Scientist: The target is the beta subunit of a Psychrobacter aromatic-ring-hydroxylating dioxygenase: MSNDIYVSVSAFIDYENDLLDAKQYDQWLPLWQADGVYVVPIDTSDDDYVSRLNYAYDDADMRRMRVARLMSGESVSVESNGGTIRLTSRLRVNETENNIIEARCALLINESRLGVLKQYVANIDYKLVPNGDSFVIKQKVVKLINAEDYLRTISYIL

The starting nanobody, numbered sequentially along its chain, is: QVQLQESGGGLVQAGGSLRLSCAVSGSIFDIYQMGWYRQAPGKQREFVASIISGGKTYYRDSVKGRFTISRDNAKNTVYLQMNSLKPEDTAVYYCNAAVWDELGLIISGFYWGQGTQVTVSS

Co-folded model of the target and the binder:
């Protein structure tokens, strides 16, 4: 793994986290390759996500619909709007033969809502494709550790 | 509560065609995804095809080119056109609907029909 690629991927993931914490979804959506997929799987035993039920399996159209639902809910319930801080760590980067960069990291999301802090934890697998001096996302898989327990309280993009 | 009703199954000769339908009825129809799964005797249920609300479709490799999934968004109904049927397509076919959670931004409502038998004779 090249130190240059590691630093570049780290910066890209930090940028995505900045956008999501700042609710800048108009800048988050273009981070995606046109055929990219956002996945929050139920079953994490293999990577055949398309053939399984998922908490999310979004192509470009569905990512736009998810953002629209999020923005609609936020405008209606402004007084219940919370903030988030996303922390990622233990980044590992692997360059593949097909011009795909695989990255994995741990994710900790701290949400403050109505005076209550909640924590969500996941492992994230990325497939990134170089695009100029940066990347686009071909696949992002968010593997929640406790998805079954608190699924209905998640009101943001992971 | 949400209910799924399959129709269109039956007995058909190899090389023949069937069209399955699945209608979603009940209180809330904010559909994220609809699809078809199948289960042959003694085997695990397997994915056949799915369609998301934007119209993009996905297929199990073994049915690509023979099966076509489509959707009538106004009726919350999904169809599976099955052409060039083979004996290995024999199974109970189940419709599935995935719906948005009313309180959040995740898919947590998964609904299944009772299944319709498709039998392909050689």

How does it sit?

Colleague: All the structures and outcomes here are computed, and none is measured. The binder's CDR3 supplies much of the interface: W100 lies against target helix residues M62, R66 and R69, while I107 pairs backbones with target strand residue Y55. CDR1's Y32 hydrogen-bonds to target Y57 and D58, and framework residues Y37 and F47 rest on target L53 and S51.

Scientist: Is D101E with F110L, both in CDR3, an improvement on the start?

Colleague: No, it's predicted to be a large step backward. In the parent, D101 forms a salt bridge with target R152, and F110 covers target I42 and L53. Leucine may fill that hydrophobic patch less well, but this design has no reliable pose, and either substitution could be responsible.

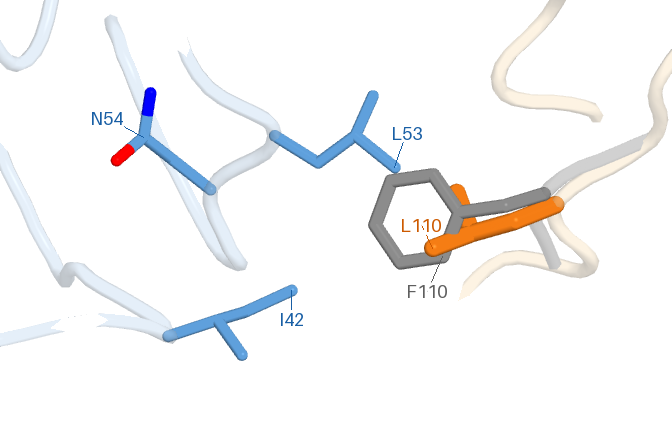
F110L near target I42, L53 and N54, with the variant laid onto the earlier pose, the old side chain gray, the new one orange and target residues blue. Only one of the repeated predictions is pictured each time, with dashes for its possible hydrogen bonds; the description keeps to bonds found in a majority of the models.

Scientist: Does D101T with G104T weaken or strengthen the association?

Colleague: It weakens it in the model. The bridge to target R152 goes, as do G104's slight contacts with target R69 and I154. Neither threonine finds a lasting partner, which may outweigh the new contact between binder F110 and target N54.

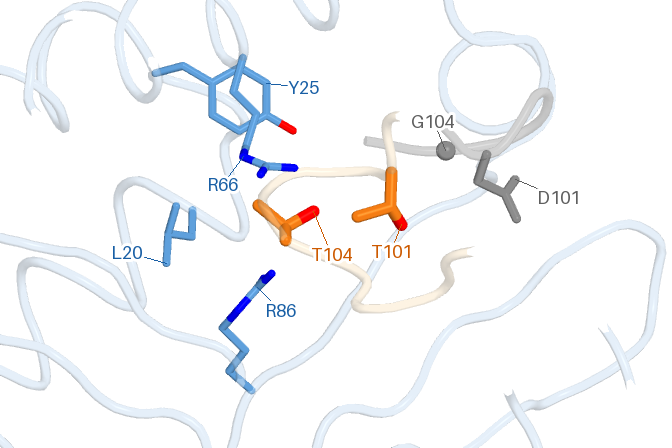
G104T and D101T with target L20, Y25, R66 and R86, the old binder laid onto the new pose.

Scientist: Does L105I with F110L reduce affinity?

Colleague: Yes, predicted affinity falls sharply, and no dependable pose emerges. The parent's L105 makes backbone hydrogen bonds to target R66 and I154 and nestles against target R69, L70, S155 and Y156. Isoleucine branches close to the backbone and might disturb that, though F110L, common to both designs that lose their pose, is also suspect.

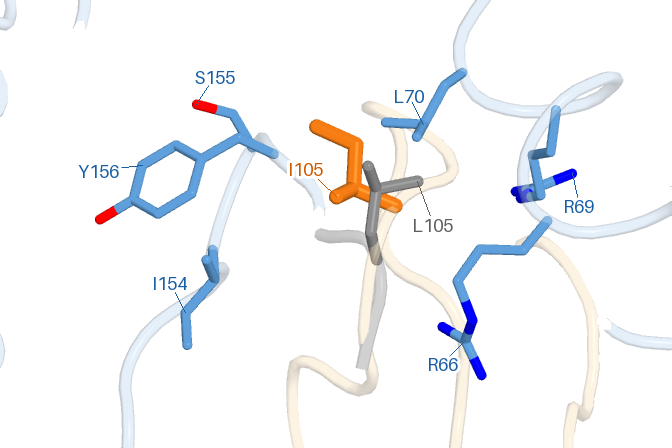
L105I among target R66, R69, L70, I154, S155 and Y156.

Scientist: Is binding diminished by L103I with I106L, again in CDR3?

Colleague: No, it's predicted to be enhanced, and this becomes the parent. Binder residue 103, previously without a stable contact, hydrogen-bonds to the backbone at target S75. Residue 106 keeps target L151 and trades I154 for Y55. Leucine's shape may suit that hydrophobic site, but the two effects can't be separated.

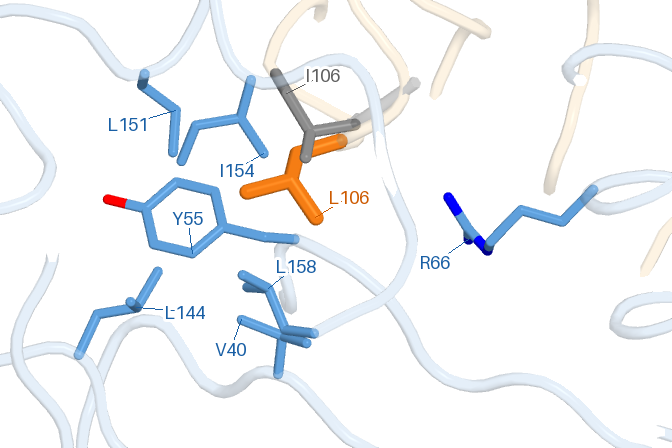
I106L among target V40, Y55, R66, L144, L151, I154 and L158.

Scientist: Does Y32V with L106V improve on this parent?

Colleague: No, it's computed to be far worse, with no trustworthy pose. Valine lacks the ring and hydroxyl that Y32 brings to target Y57, D58 and M62. At 106, it may be too short to span target Y55 and L151.

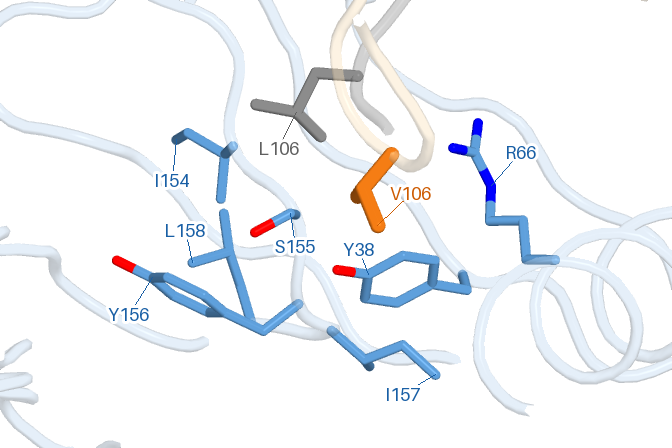
L106V with target Y38, R66, I154, S155, Y156, I157 and L158.

Scientist: Do D101S and F110W together strengthen the association or weaken it?

Colleague: The prediction is that they weaken it. In this parent, D101 makes a backbone hydrogen bond with target R69, and serine preserves it. Tryptophan keeps target I42 and L53 and adds Y55, so the contacts don't explain the decline.

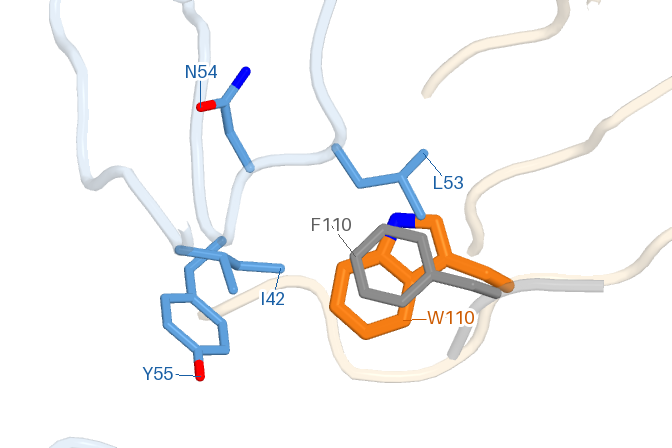
F110W beside target I42, L53, N54 and Y55.

Scientist: Does S53Y in CDR2, with I107F, lower affinity?

Colleague: Yes, modelled affinity drops steeply. Binder Y53 adds target M65 to M62, but F107 gives up the backbone pairing with target Y55 and lies against target A56, L151, I154 and L158. The pose shifts, and binder L105 loses its bond to target R66. The added bulk probably displaces the binder, at the cost of those backbone bonds.

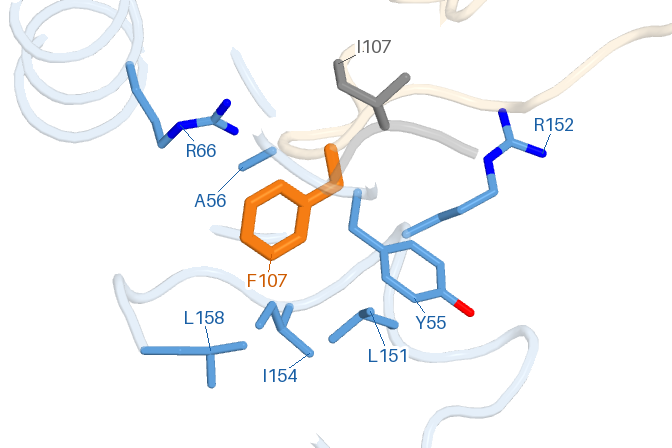
I107F among target Y55, A56, R66, L151, R152, I154 and L158.

Scientist: Is binding diminished with D101N and L105G?

Colleague: No, the model has it enhanced, and both carry forward. N101 only grazes target R69 and R152. G105 retains the backbone bond to target R66 but sheds leucine's packing and the bond to target I154. Lost contacts don't explain a gain; perhaps glycine lets the loop settle with less strain.

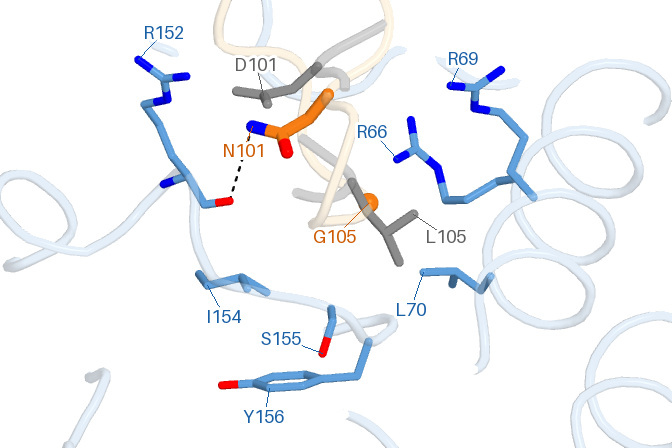
L105G and D101N near target R66, R69, L70, R152, I154, S155 and Y156.

Scientist: Is K56R with Y58M, in CDR2, an improvement?

Colleague: No, it's a big predicted setback. Arginine turns a marginal contact with target D59 into a salt bridge, and methionine still meets target V50 and Y57, though binder W100 loses target M65. A flexible methionine may replace a flat ring poorly, but neither substitution is tried alone.

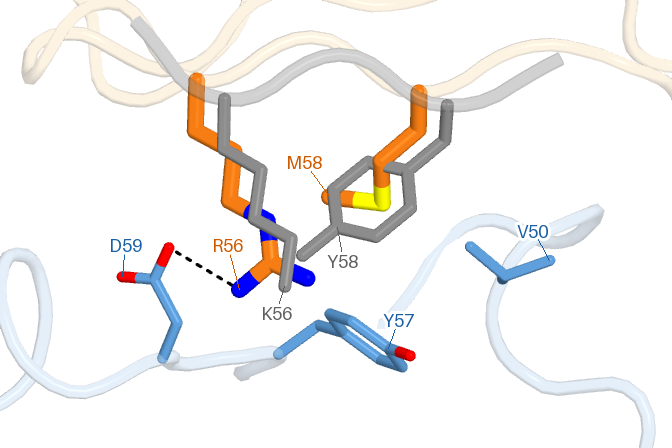
Y58M and K56R beside target V50, Y57 and D59.

Scientist: Does I52Y with I103G weaken or strengthen the association?

Colleague: It's expected to strengthen it, so this is the new parent. In CDR2, Y52 keeps target M62 and also reaches target Y57, plausibly through its broader aromatic face. Residue 103 makes only faint contacts before and after, but binder G104 gains a backbone bond to target R66. Better packing and a more pliable loop could both contribute.

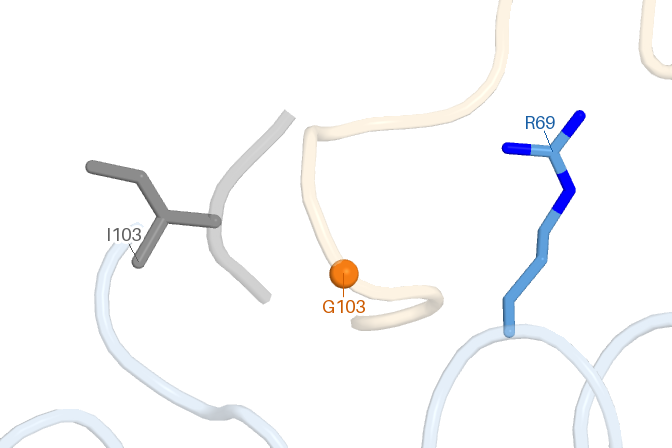
I103G near target R69, the old binder laid onto the new pose.

Scientist: Do Y32L and W100E reduce affinity?

Colleague: Yes, by a wide margin in the prediction. L32 loses the hydrogen bonds to target Y57 and D58. E100 forms a salt bridge with target R69 but abandons target M62, M65 and R66, and binder D30 loses its own bridge to that arginine. The new charge pair seems a poor exchange for the aromatic contacts.

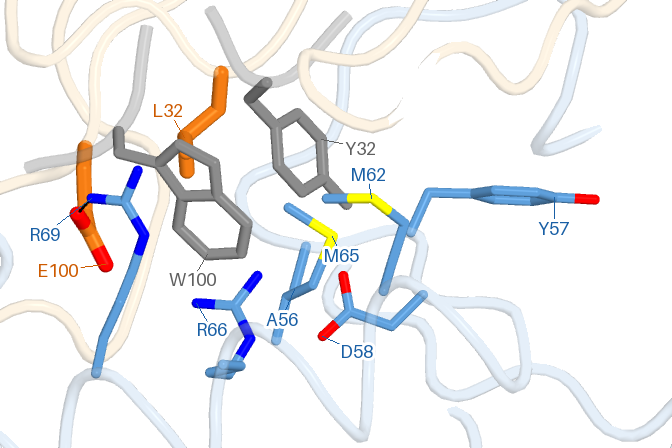
W100E and Y32L with target A56, Y57, D58, M62, M65, R66 and R69.

Scientist: Is binding diminished by G104S with S108Y, in CDR3?

Colleague: No, predicted binding is about the same, and the parent stays. Y108 rests on target R152 and hydrogen-bonds to its backbone, while binder G105 pairs with target I154. However, residue 104 loses its bond to target R66, and binder L106 loses target L151. Gains and losses may cancel.

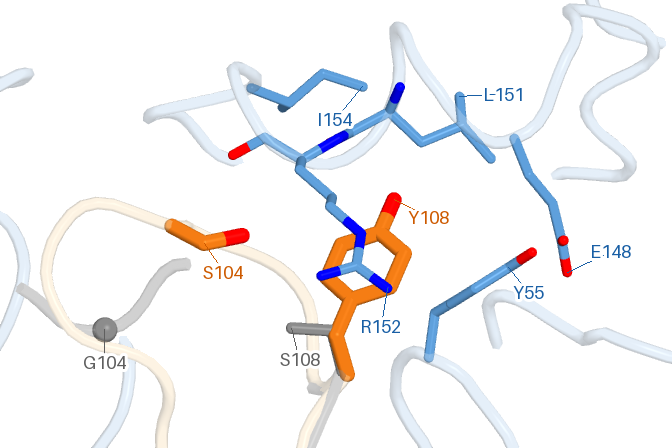
G104S and S108Y with target Y55, E148, L151, R152 and I154, the old binder laid onto the new pose.

Scientist: Is S53E with S108K better than the parent?

Colleague: No, it's computed to be on par. Both serines hardly meet the target. E53 packs against target M62 and M65 and forms a salt bridge with R69, while K108 reaches target L151. The cost of immobilizing and desolvating long charged side chains may offset those contacts.

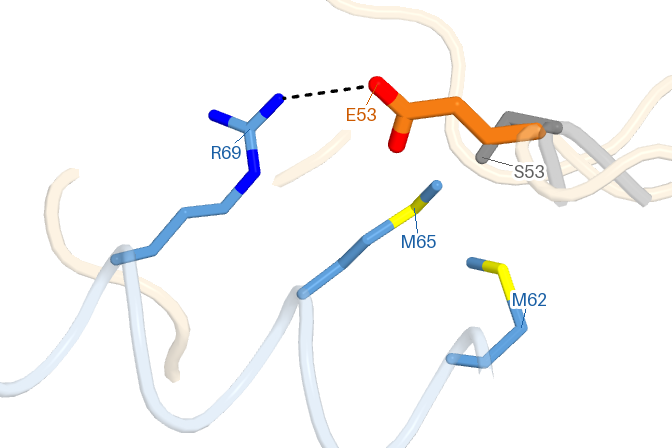
S53E beside target M62, M65 and R69.

Scientist: Does G54R in CDR2, with G104D, strengthen or weaken the association?

Colleague: Neither, in the model. R54 leans on target D61, M62 and M65, which glycine only brushes. D104 keeps the backbone bond to target R66 and adds a salt bridge to R69. Binder W100 loses target M62, though, which may offset the additions.

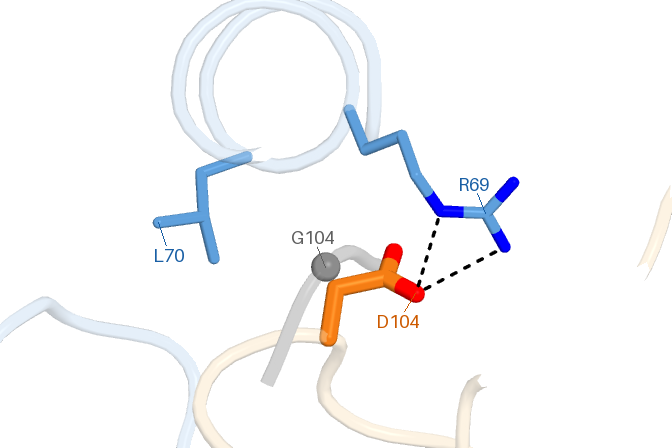
G104D beside target R69 and L70.

Scientist: Does D30N in CDR1, with I107V, reduce affinity?

Colleague: No, predicted affinity is essentially unchanged. N30 replaces the salt bridge to target R69 with a hydrogen bond, and V107 preserves both the packing and the backbone pairing with target Y55. The charge at 30 and the extra methyl at 107 appear dispensable.

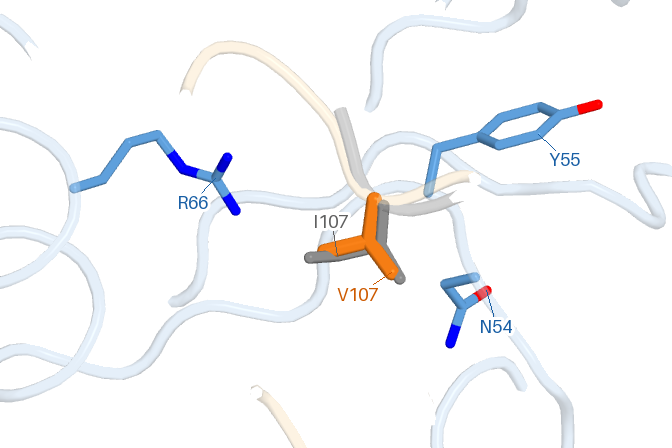
I107V beside target N54, Y55 and R66.

Scientist: Which design is best overall?

Colleague: The one carrying I52Y, D101N, L103G, L105G and I106L relative to the start. It's predicted to bind far better, with a confidently modelled interface: QVQLQESGGGLVQAGGSLRLSCAVSGSIFDIYQMGWYRQAPGKQREFVASIYSGGKTYYRDSVKGRFTISRDNAKNTVYLQMNSLKPEDTAVYYCNAAVWNEGGGLISGFYWGQGTQVTVSS

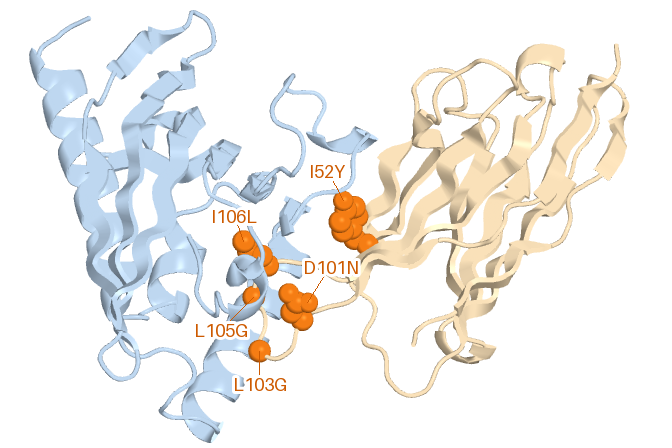
The whole final complex, with the target pale blue, the binder pale orange and side chains that differ from the start as orange spheres.

Scientist: So what does this target want from a binder?

Colleague: With the caveat that substitutions come in pairs, the predictions favor aromatics along its helix and adjacent strand: binder Y32 at target Y57 and D58, Y52 at Y57 and M62, Y58 at V50 and Y57, and W100 across M62, M65, R66 and R69. Binder F110, helped by framework Y37 and W112, covers the patch around target L53.

They also favor a glycine-rich CDR3 tip whose backbone at 104 and 105 bonds to target R66, although 104 can accept serine or aspartate. Next come leucine at 106, against target V40, Y55, L151 and L158, and isoleucine or valine at 107, pairing with target Y55.

The predictions argue against aliphatic replacements at 32, 58 and 110, tryptophan at 110, and a bulky ring at 107. No design that adds a salt bridge comes out ahead, so aromatic packing and backbone bonds shouldn't be traded for one.